Student: The target is a phage tail protein from Burkholderiales: MTDPVFPKMDKEQDSKYYGVELEDPAMKSKMEGGYVVSRARHTRKPRKTFTTGYTGISEPDRARLEAFYELVRGGSMIFDWTDPVQKATYKVRFAEKIKFKYTGMGMARLWDVSLTLEQA

The starting minibinder is: QGFIMEFEFNPSERIFVEFELDIKENNNATLVGVPYLRSADDPDETEPLKQFKVVKEYKNLKVKEYSKVVDEAFAIAEKLYKKAKAYLEANQ

Folding the sequences together gives this model.
Amino acid sequence: MTDPVFPKMDKEQDSKYYGVELEDPAMKSKMEGGYVVSRARHTRKPRKTFTTGYTGISEPDRARLEAFYELVRGGSMIFDWTDPVQKATYKVRFAEKIKFKYTGMGMARLWDVSLTLEQA
Amino acid sequence: QGFIMEFEFNPSERIFVEFELDIKENNNATLVGVPYLRSADDPDETEPLKQFKVVKEYKNLKVKEYSKVVDEAFAIAEKLYKKAKAYLEANQ
Repeated sequence: MTDPVFPKMDKEQDSKYYGVELEDPAMKSKMEGGYVVSRARHTRKPRKTFTTGYTGISEPDRARLEAFYELVRGGSMIFDWTDPVQKATYKVRFAEKIKFKYTGMGMARLWDVSLTLEQA
Repeated sequence: QGFIMEFEFNPSERIFVEFELDIKENNNATLVGVPYLRSADDPDETEPLKQFKVVKEYKNLKVKEYSKVVDEAFAIAEKLYKKAKAYLEANQ
């Protein structure tokens, strides 16, 4: 069985949007009231939340992302995404709706895109 | 499920229009558009001009129709931008 793969886009992901945030295990343990020792030994590494995006994608690329978001039913399905900075492939879900931003007037429709992905 | 679309026609002005498309499991969808003003002092502070809110409904919206929704949002966004600009001029 093969998880869906983030679609091939005509533009590359723009590193100016790139961010990685690690899950804070200390906050989670504090809130849960002291389940500490077992997690340090037996738990997975902290999960990552990625931000990434594109500058000035075309309408076909926007449609590709919209169709993919629907294909994976928003945040429901896990898919493969390749981090453009680390060059590693992660299993992720969409954490938020895709945000498309238009800046300009009467111009060709180019969109800046913001994505937030959480590691599965 | 759905998408967010933000329109900023002139970055030097403190006006943007935001649409949220909310798509239900039966593929009925609601598009809500609201113009916003950014604070001159803090760009993270925004004021929705809810009096200009526009709501549009779609029945059984298919993926192939998403481009039509974007076209409609563009047209509405231009109208809402003009209303927000007039409001700002009248109240500033």

Every structure and binding outcome here is computed, with nothing measured. What does F to Y at binder position 7 do?

Tutor: It brings a large predicted loss. F7, on the binder's first strand, rests against target Y102 and W111, while the variant cannot be placed reliably. The added hydroxyl may lack room or a partner in this arrangement.

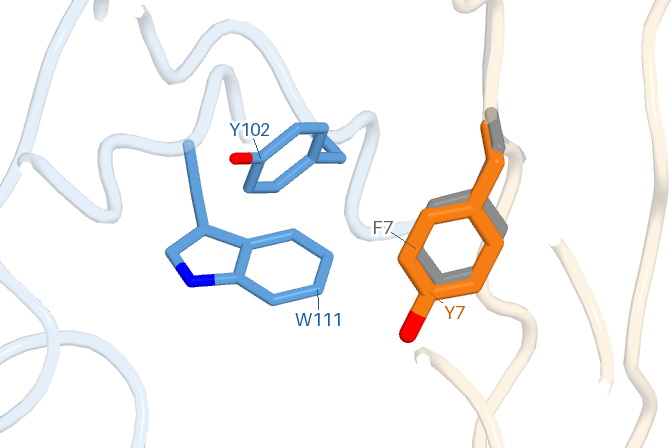
F to Y at position 7 beside target Y102 and W111, with the old side chain gray, the new one orange and target residues blue. Only one of the repeated predictions is pictured each time, with dashes for its possible hydrogen bonds; only those that persist from model to model count as bonds in the text.

Student: What about Q to W at position 1, with F to Y at position 74?

Tutor: Predicted binding is reduced. In the binder's terminal loop, W1 keeps target Y69 but trades R73 for E70. On the binder's helix, F74 reaches target Y102, R109 and W111, whereas Y74 retains only Y102. That thinner packing could matter, but the substitutions are not separated.

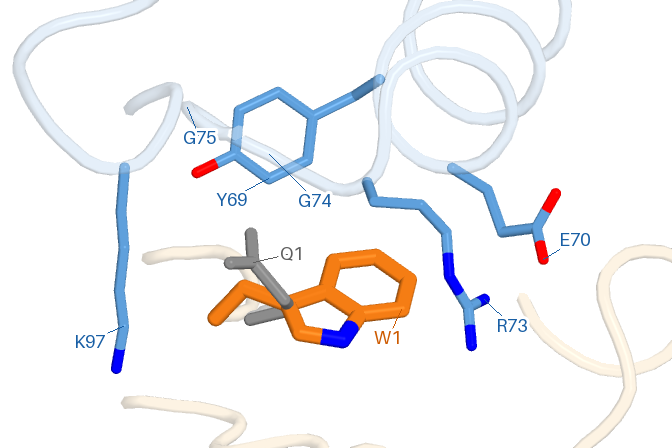
Q to W at position 1, near target Y69, E70 and R73.

Student: And Q to G at position 1?

Tutor: This is predicted to weaken binding greatly. Glycine removes the side chain lying against target Y69 and R73, and no dependable pose emerges. Lost contact and added flexibility are both possible causes.

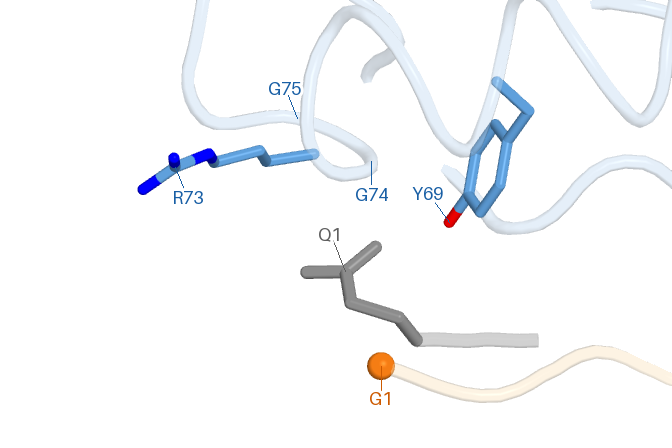
Q to G at position 1, near target Y69 and R73.

Student: How about I to V at position 4, with P to L at position 11?

Tutor: The pair gives a predicted gain and becomes the parent. Binder I4 touches target K97 and K99 and forms backbone hydrogen bonds with I98 and F100; V4 keeps only K97. Loop position 11 has no lasting target contact either way.

The binder's first strand slides by two residues, so its E6 now pairs with target I98 and F100, and its E8 with F100 and Y102. Binder F3 leaves target E66 and F100 for E70, R73 and G74. This new alignment may explain the gain, though neither substitution can be credited alone.

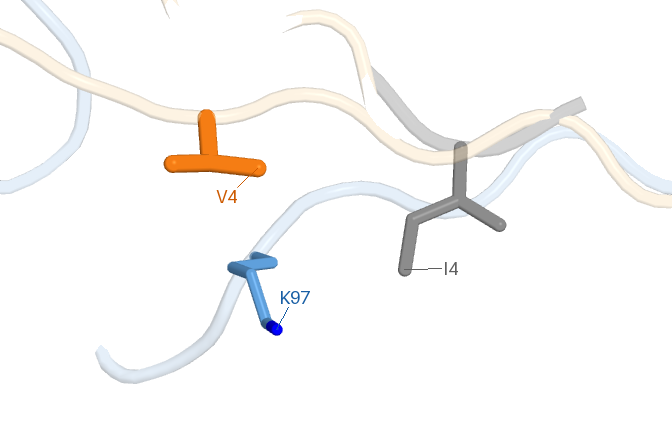
I to V at position 4 beside target K97, with the earlier binder laid onto the variant's pose.

Student: What does N to D at position 28 do?

Tutor: Predicted binding is essentially unchanged, so the parent stays. Neither residue at this third-strand position engages the target steadily, which probably makes the added charge unimportant.

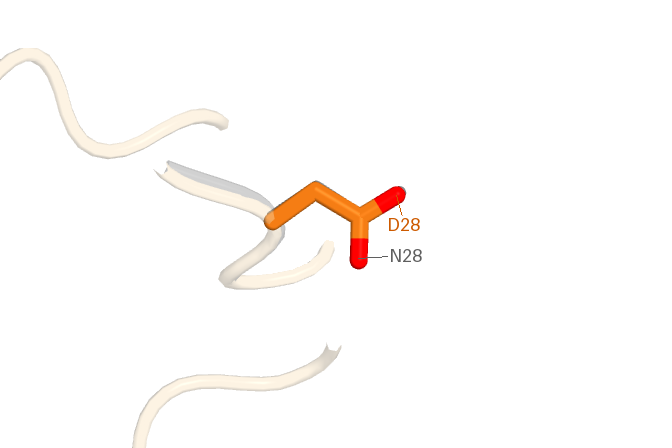
N to D at position 28, with no target residue close enough to draw.

Student: And E to M at position 6, with V to A at position 70?

Tutor: The predicted loss is large. Binder E6 forms salt bridges with target K97 and K99, and the helix residue V70 touches target W111. Methionine removes the charge and alanine shrinks the hydrophobic contact. Either could explain why the variant has no reliable placement.

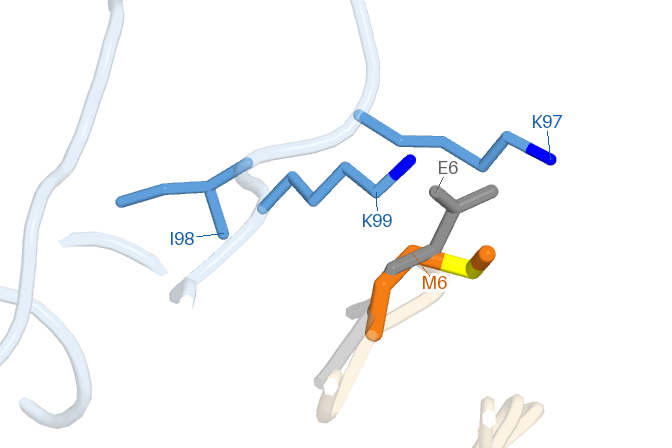
E to M at position 6 near target K97, I98 and K99, with the variant laid onto the parent's pose.

Student: What about V to Y at position 63?

Tutor: Predicted binding falls sharply. Binder V63 sits against A67 and E70 on a target helix, and with tyrosine the pose becomes uncertain. The ring is probably too bulky for the space between the helices.

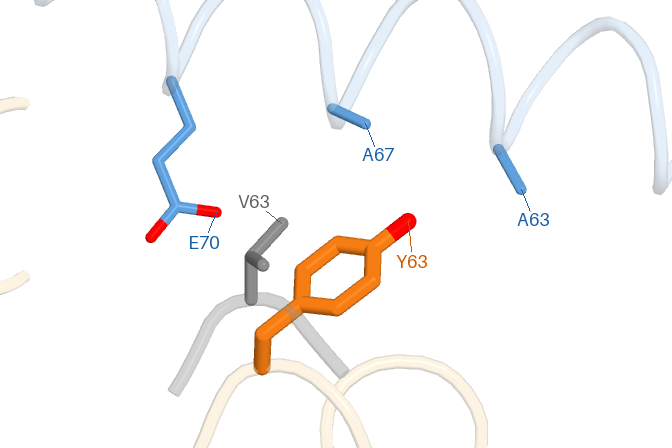
V to Y at position 63, facing target A63, A67 and E70.

Student: What does F to Y at position 7 do in the current parent?

Tutor: Here predicted binding is improved, and the variant becomes the parent. Since the strand's shift, binder F7 lies against target F100 and W111. Y7 keeps both, and also touches and hydrogen-bonds to target E66. The hydroxyl now has a partner, which plausibly explains why the same substitution fares so differently in the two poses.

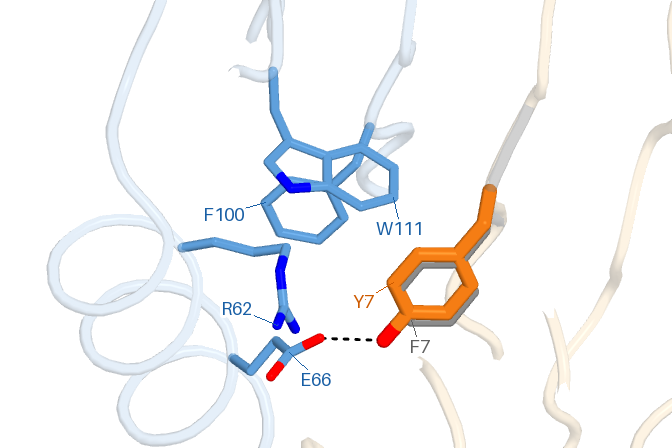
F to Y at position 7, among target R62, E66, F100 and W111.

Student: And Y to F at position 7, with N to S at position 27?

Tutor: Together they are predicted to weaken binding substantially. Binder F7 keeps target F100 and W111 but loses E66. On the third strand, S27 lacks the hydrogen bond from N27 to target R73, and the backbone bonds from binder K24 and E25 to R73 also disappear. Removing the hydroxyl undoes the previous gain, and serine may add to the cost.

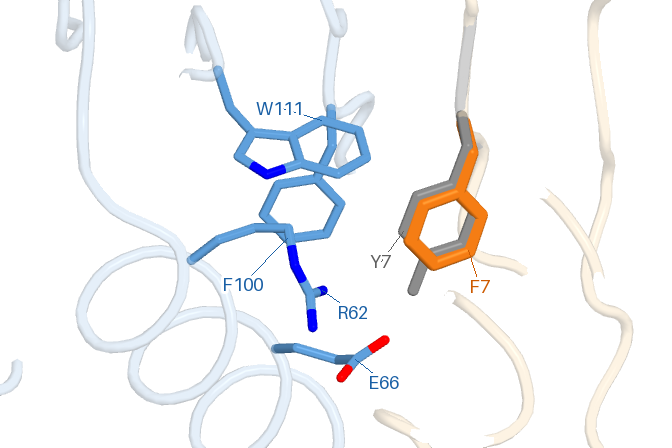
Y to F at position 7, among target R62, E66, F100 and W111.

Student: How about F to G at position 3, with F to E at position 74?

Tutor: That is a large predicted loss, with no trustworthy pose. Binder F3 covers target Y69, E70 and R73, while F74 covers Y102, R109 and W111. Glycine strips away one ring, and glutamate puts a charge against a largely aromatic patch. Both look costly, but their shares are unknown.

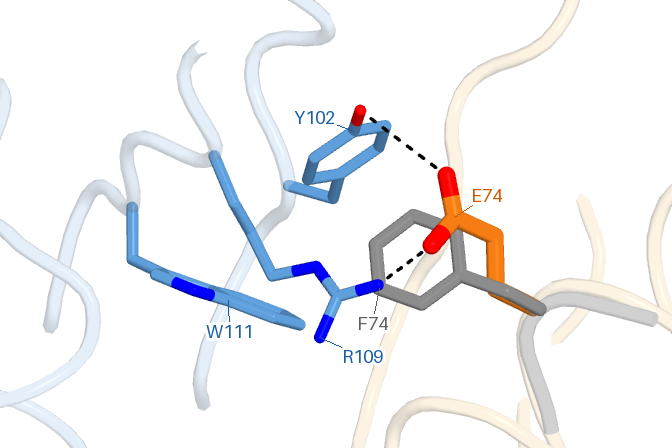
F to E at position 74, facing target Y102, R109 and W111.

Student: What does E to N at position 25 do?

Tutor: Predicted binding holds about level, and the parent is kept. Binder E25, in a loop, has a backbone hydrogen bond to target R73, which N25 only grazes. That bond seems dispensable.

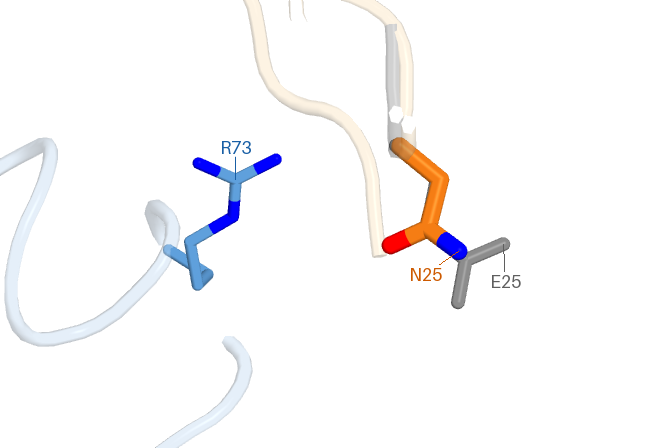
E to N at position 25, beside target R73.

Student: And F to D at position 3, with Y to K at position 7?

Tutor: Predicted binding is greatly reduced, and the binder has no convincing placement. The parent's rings meet target Y69, E70 and R73 from position 3, and E66, F100 and W111 from position 7. The new charges could in principle pair with R73 and E66, but presumably cannot replace that packing.

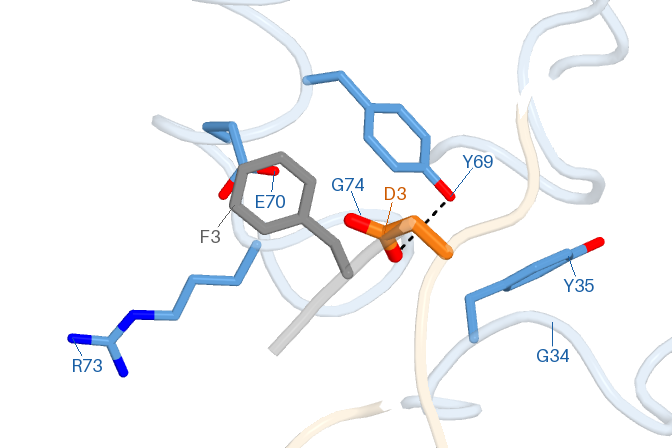
F to D at position 3, near target Y69, E70 and R73.

Student: What about F to V at position 9?

Tutor: There is no clear predicted change, so the parent stands. Binder F9, on the first strand, lies against target Y102 and W111; V9 merely brushes Y102. Binder N10 gains a hydrogen bond to the backbone of target Y102, which may compensate.

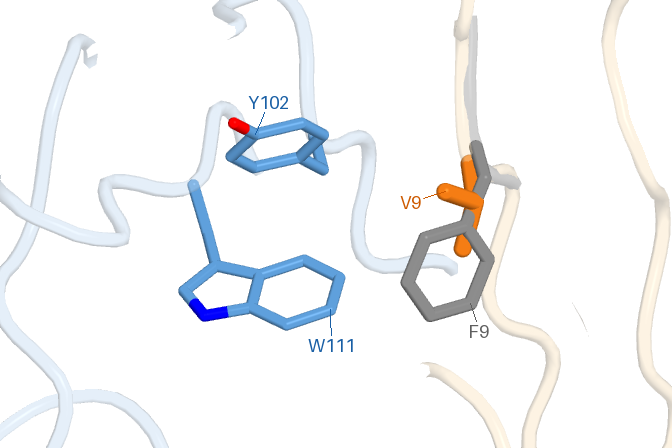
F to V at position 9, beside target Y102 and W111.

Student: How about Q to W at position 1, with E to M at position 8?

Tutor: The result is a predicted loss. Binder W1 keeps the backbone bond to target R73 but loses the contact Q1 has with S76, and binder E25 loses its bond to R73. M8 preserves the strand pairing and contact with target K99 and K101, but not the K99 salt bridge. Either substitution could be responsible.

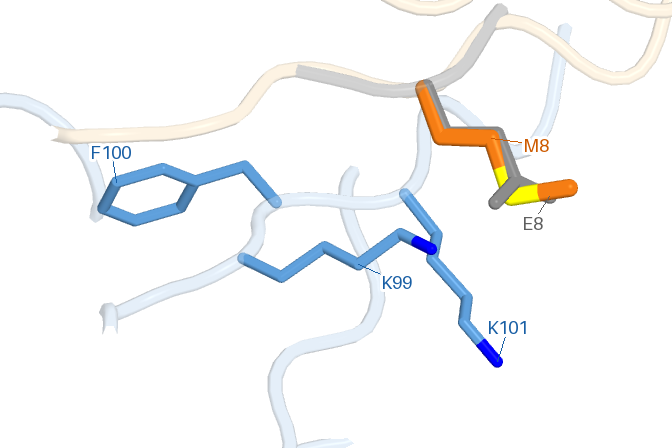
E to M at position 8, beside target K99, F100 and K101.

Student: And E to M at position 8, with E to R at position 20?

Tutor: Predicted binding is about unchanged, and neither is carried forward. M8 again gives up the salt bridge to target K99. On the binder's second strand, R20 replaces a salt bridge to target K97 with a nearby like charge. These bridges appear expendable, perhaps because binder E6 reaches the same lysines in the parent. That points toward W1 in the previous loss, without proving it.

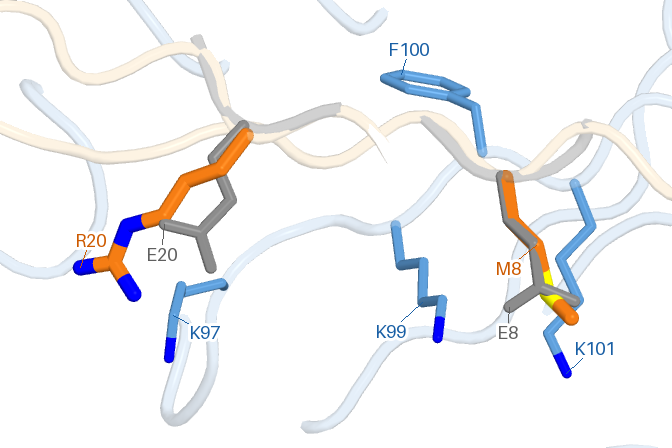
E to M at position 8 and E to R at position 20, near target K97, K99 and K101.

Student: What about N to M at position 27, with V to N at position 63?

Tutor: The pair is roughly neutral for predicted binding, leaving the parent in place. Binder M27 trades the hydrogen bond to target R73 for contact with E70. N63 loses target A67 and only skims E70, while binder Y66 gains a hydrogen bond to E70. The new contacts may offset the old, and asparagine, unlike tyrosine, is close to valine in size.

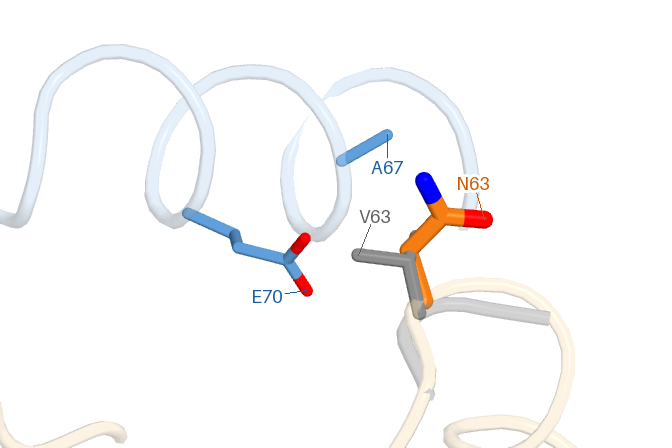
V to N at position 63, facing target A67 and E70.

Student: And F to Y at position 9, with E to R at position 18?

Tutor: Predicted binding hardly moves, so the parent remains. Binder Y9 preserves the ring contacts with target Y102 and W111. On the second strand, E18 has only a marginal contact with target K99 and R18 has nothing steady, so there is probably little to lose.

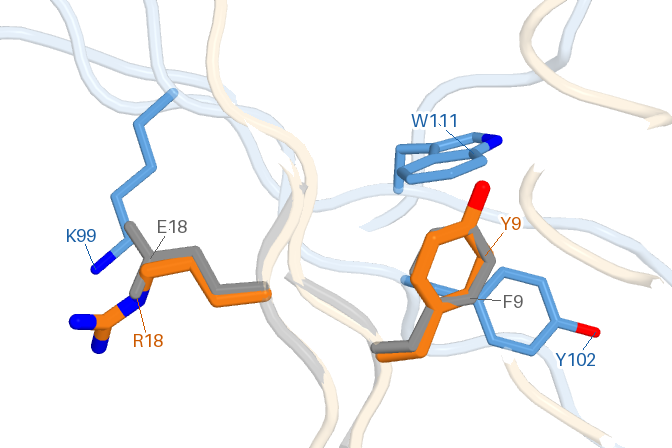
F to Y at position 9 and E to R at position 18, near target K99, Y102 and W111.

Student: How about F to I at position 3, with E to Y at position 25?

Tutor: Predicted binding stays about the same, and the parent is retained. Binder I3 covers target Y69, E70 and R73 as F3 does, suggesting that hydrophobic bulk suffices. Y25 scarcely reaches target R73, and hydrogen bonds to it from binder positions 1, 24, 25 and 27 vanish without evident cost.

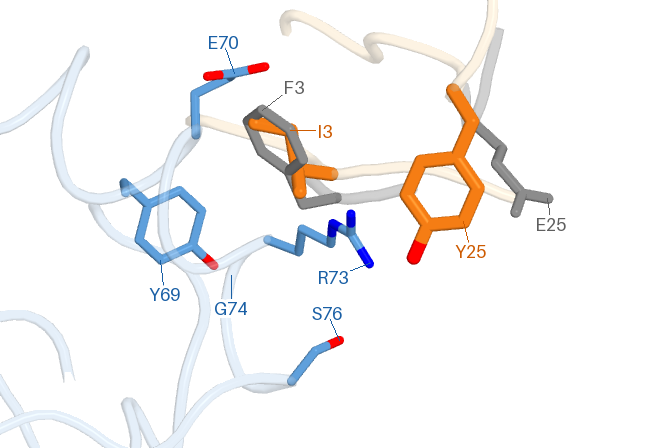
F to I at position 3 and E to Y at position 25, near target Y69, E70 and R73.

Student: Which design is best overall?

Tutor: It carries I to V at position 4, P to L at position 11 and F to Y at position 7, for a large predicted gain over the start and a confidently modelled interface: QGFVMEYEFNLSERIFVEFELDIKENNNATLVGVPYLRSADDPDETEPLKQFKVVKEYKNLKVKEYSKVVDEAFAIAEKLYKKAKAYLEANQ

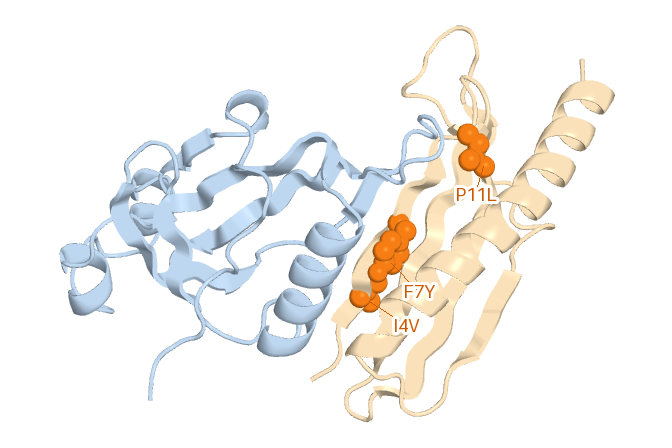
The final complex, with the target pale blue, the binder pale orange and side chains that differ from the start as orange spheres.

Student: What does this target want from a binder?

Tutor: The predictions favor a strand paired with target I98, F100 and Y102 through binder positions 6 and 8. In that alignment they favor tyrosine at 7, its ring against target F100 and W111 and its hydroxyl bonded to E66. They also support a sizeable hydrophobic residue at 3 and a compact one at 63. Binder E6, facing the target's lysines, and V70 and F74, against target W111, look worth keeping, although their evidence comes from paired substitutions.

Binder positions 8, 9, 18, 20, 25 and 28 tolerate the changes tried, at least in some combinations. The predictions argue against glycine at 1 and a bulky ring at 63 and, less directly, against tryptophan at 1, glycine at 3, or charges replacing the rings at 3, 7 and 74.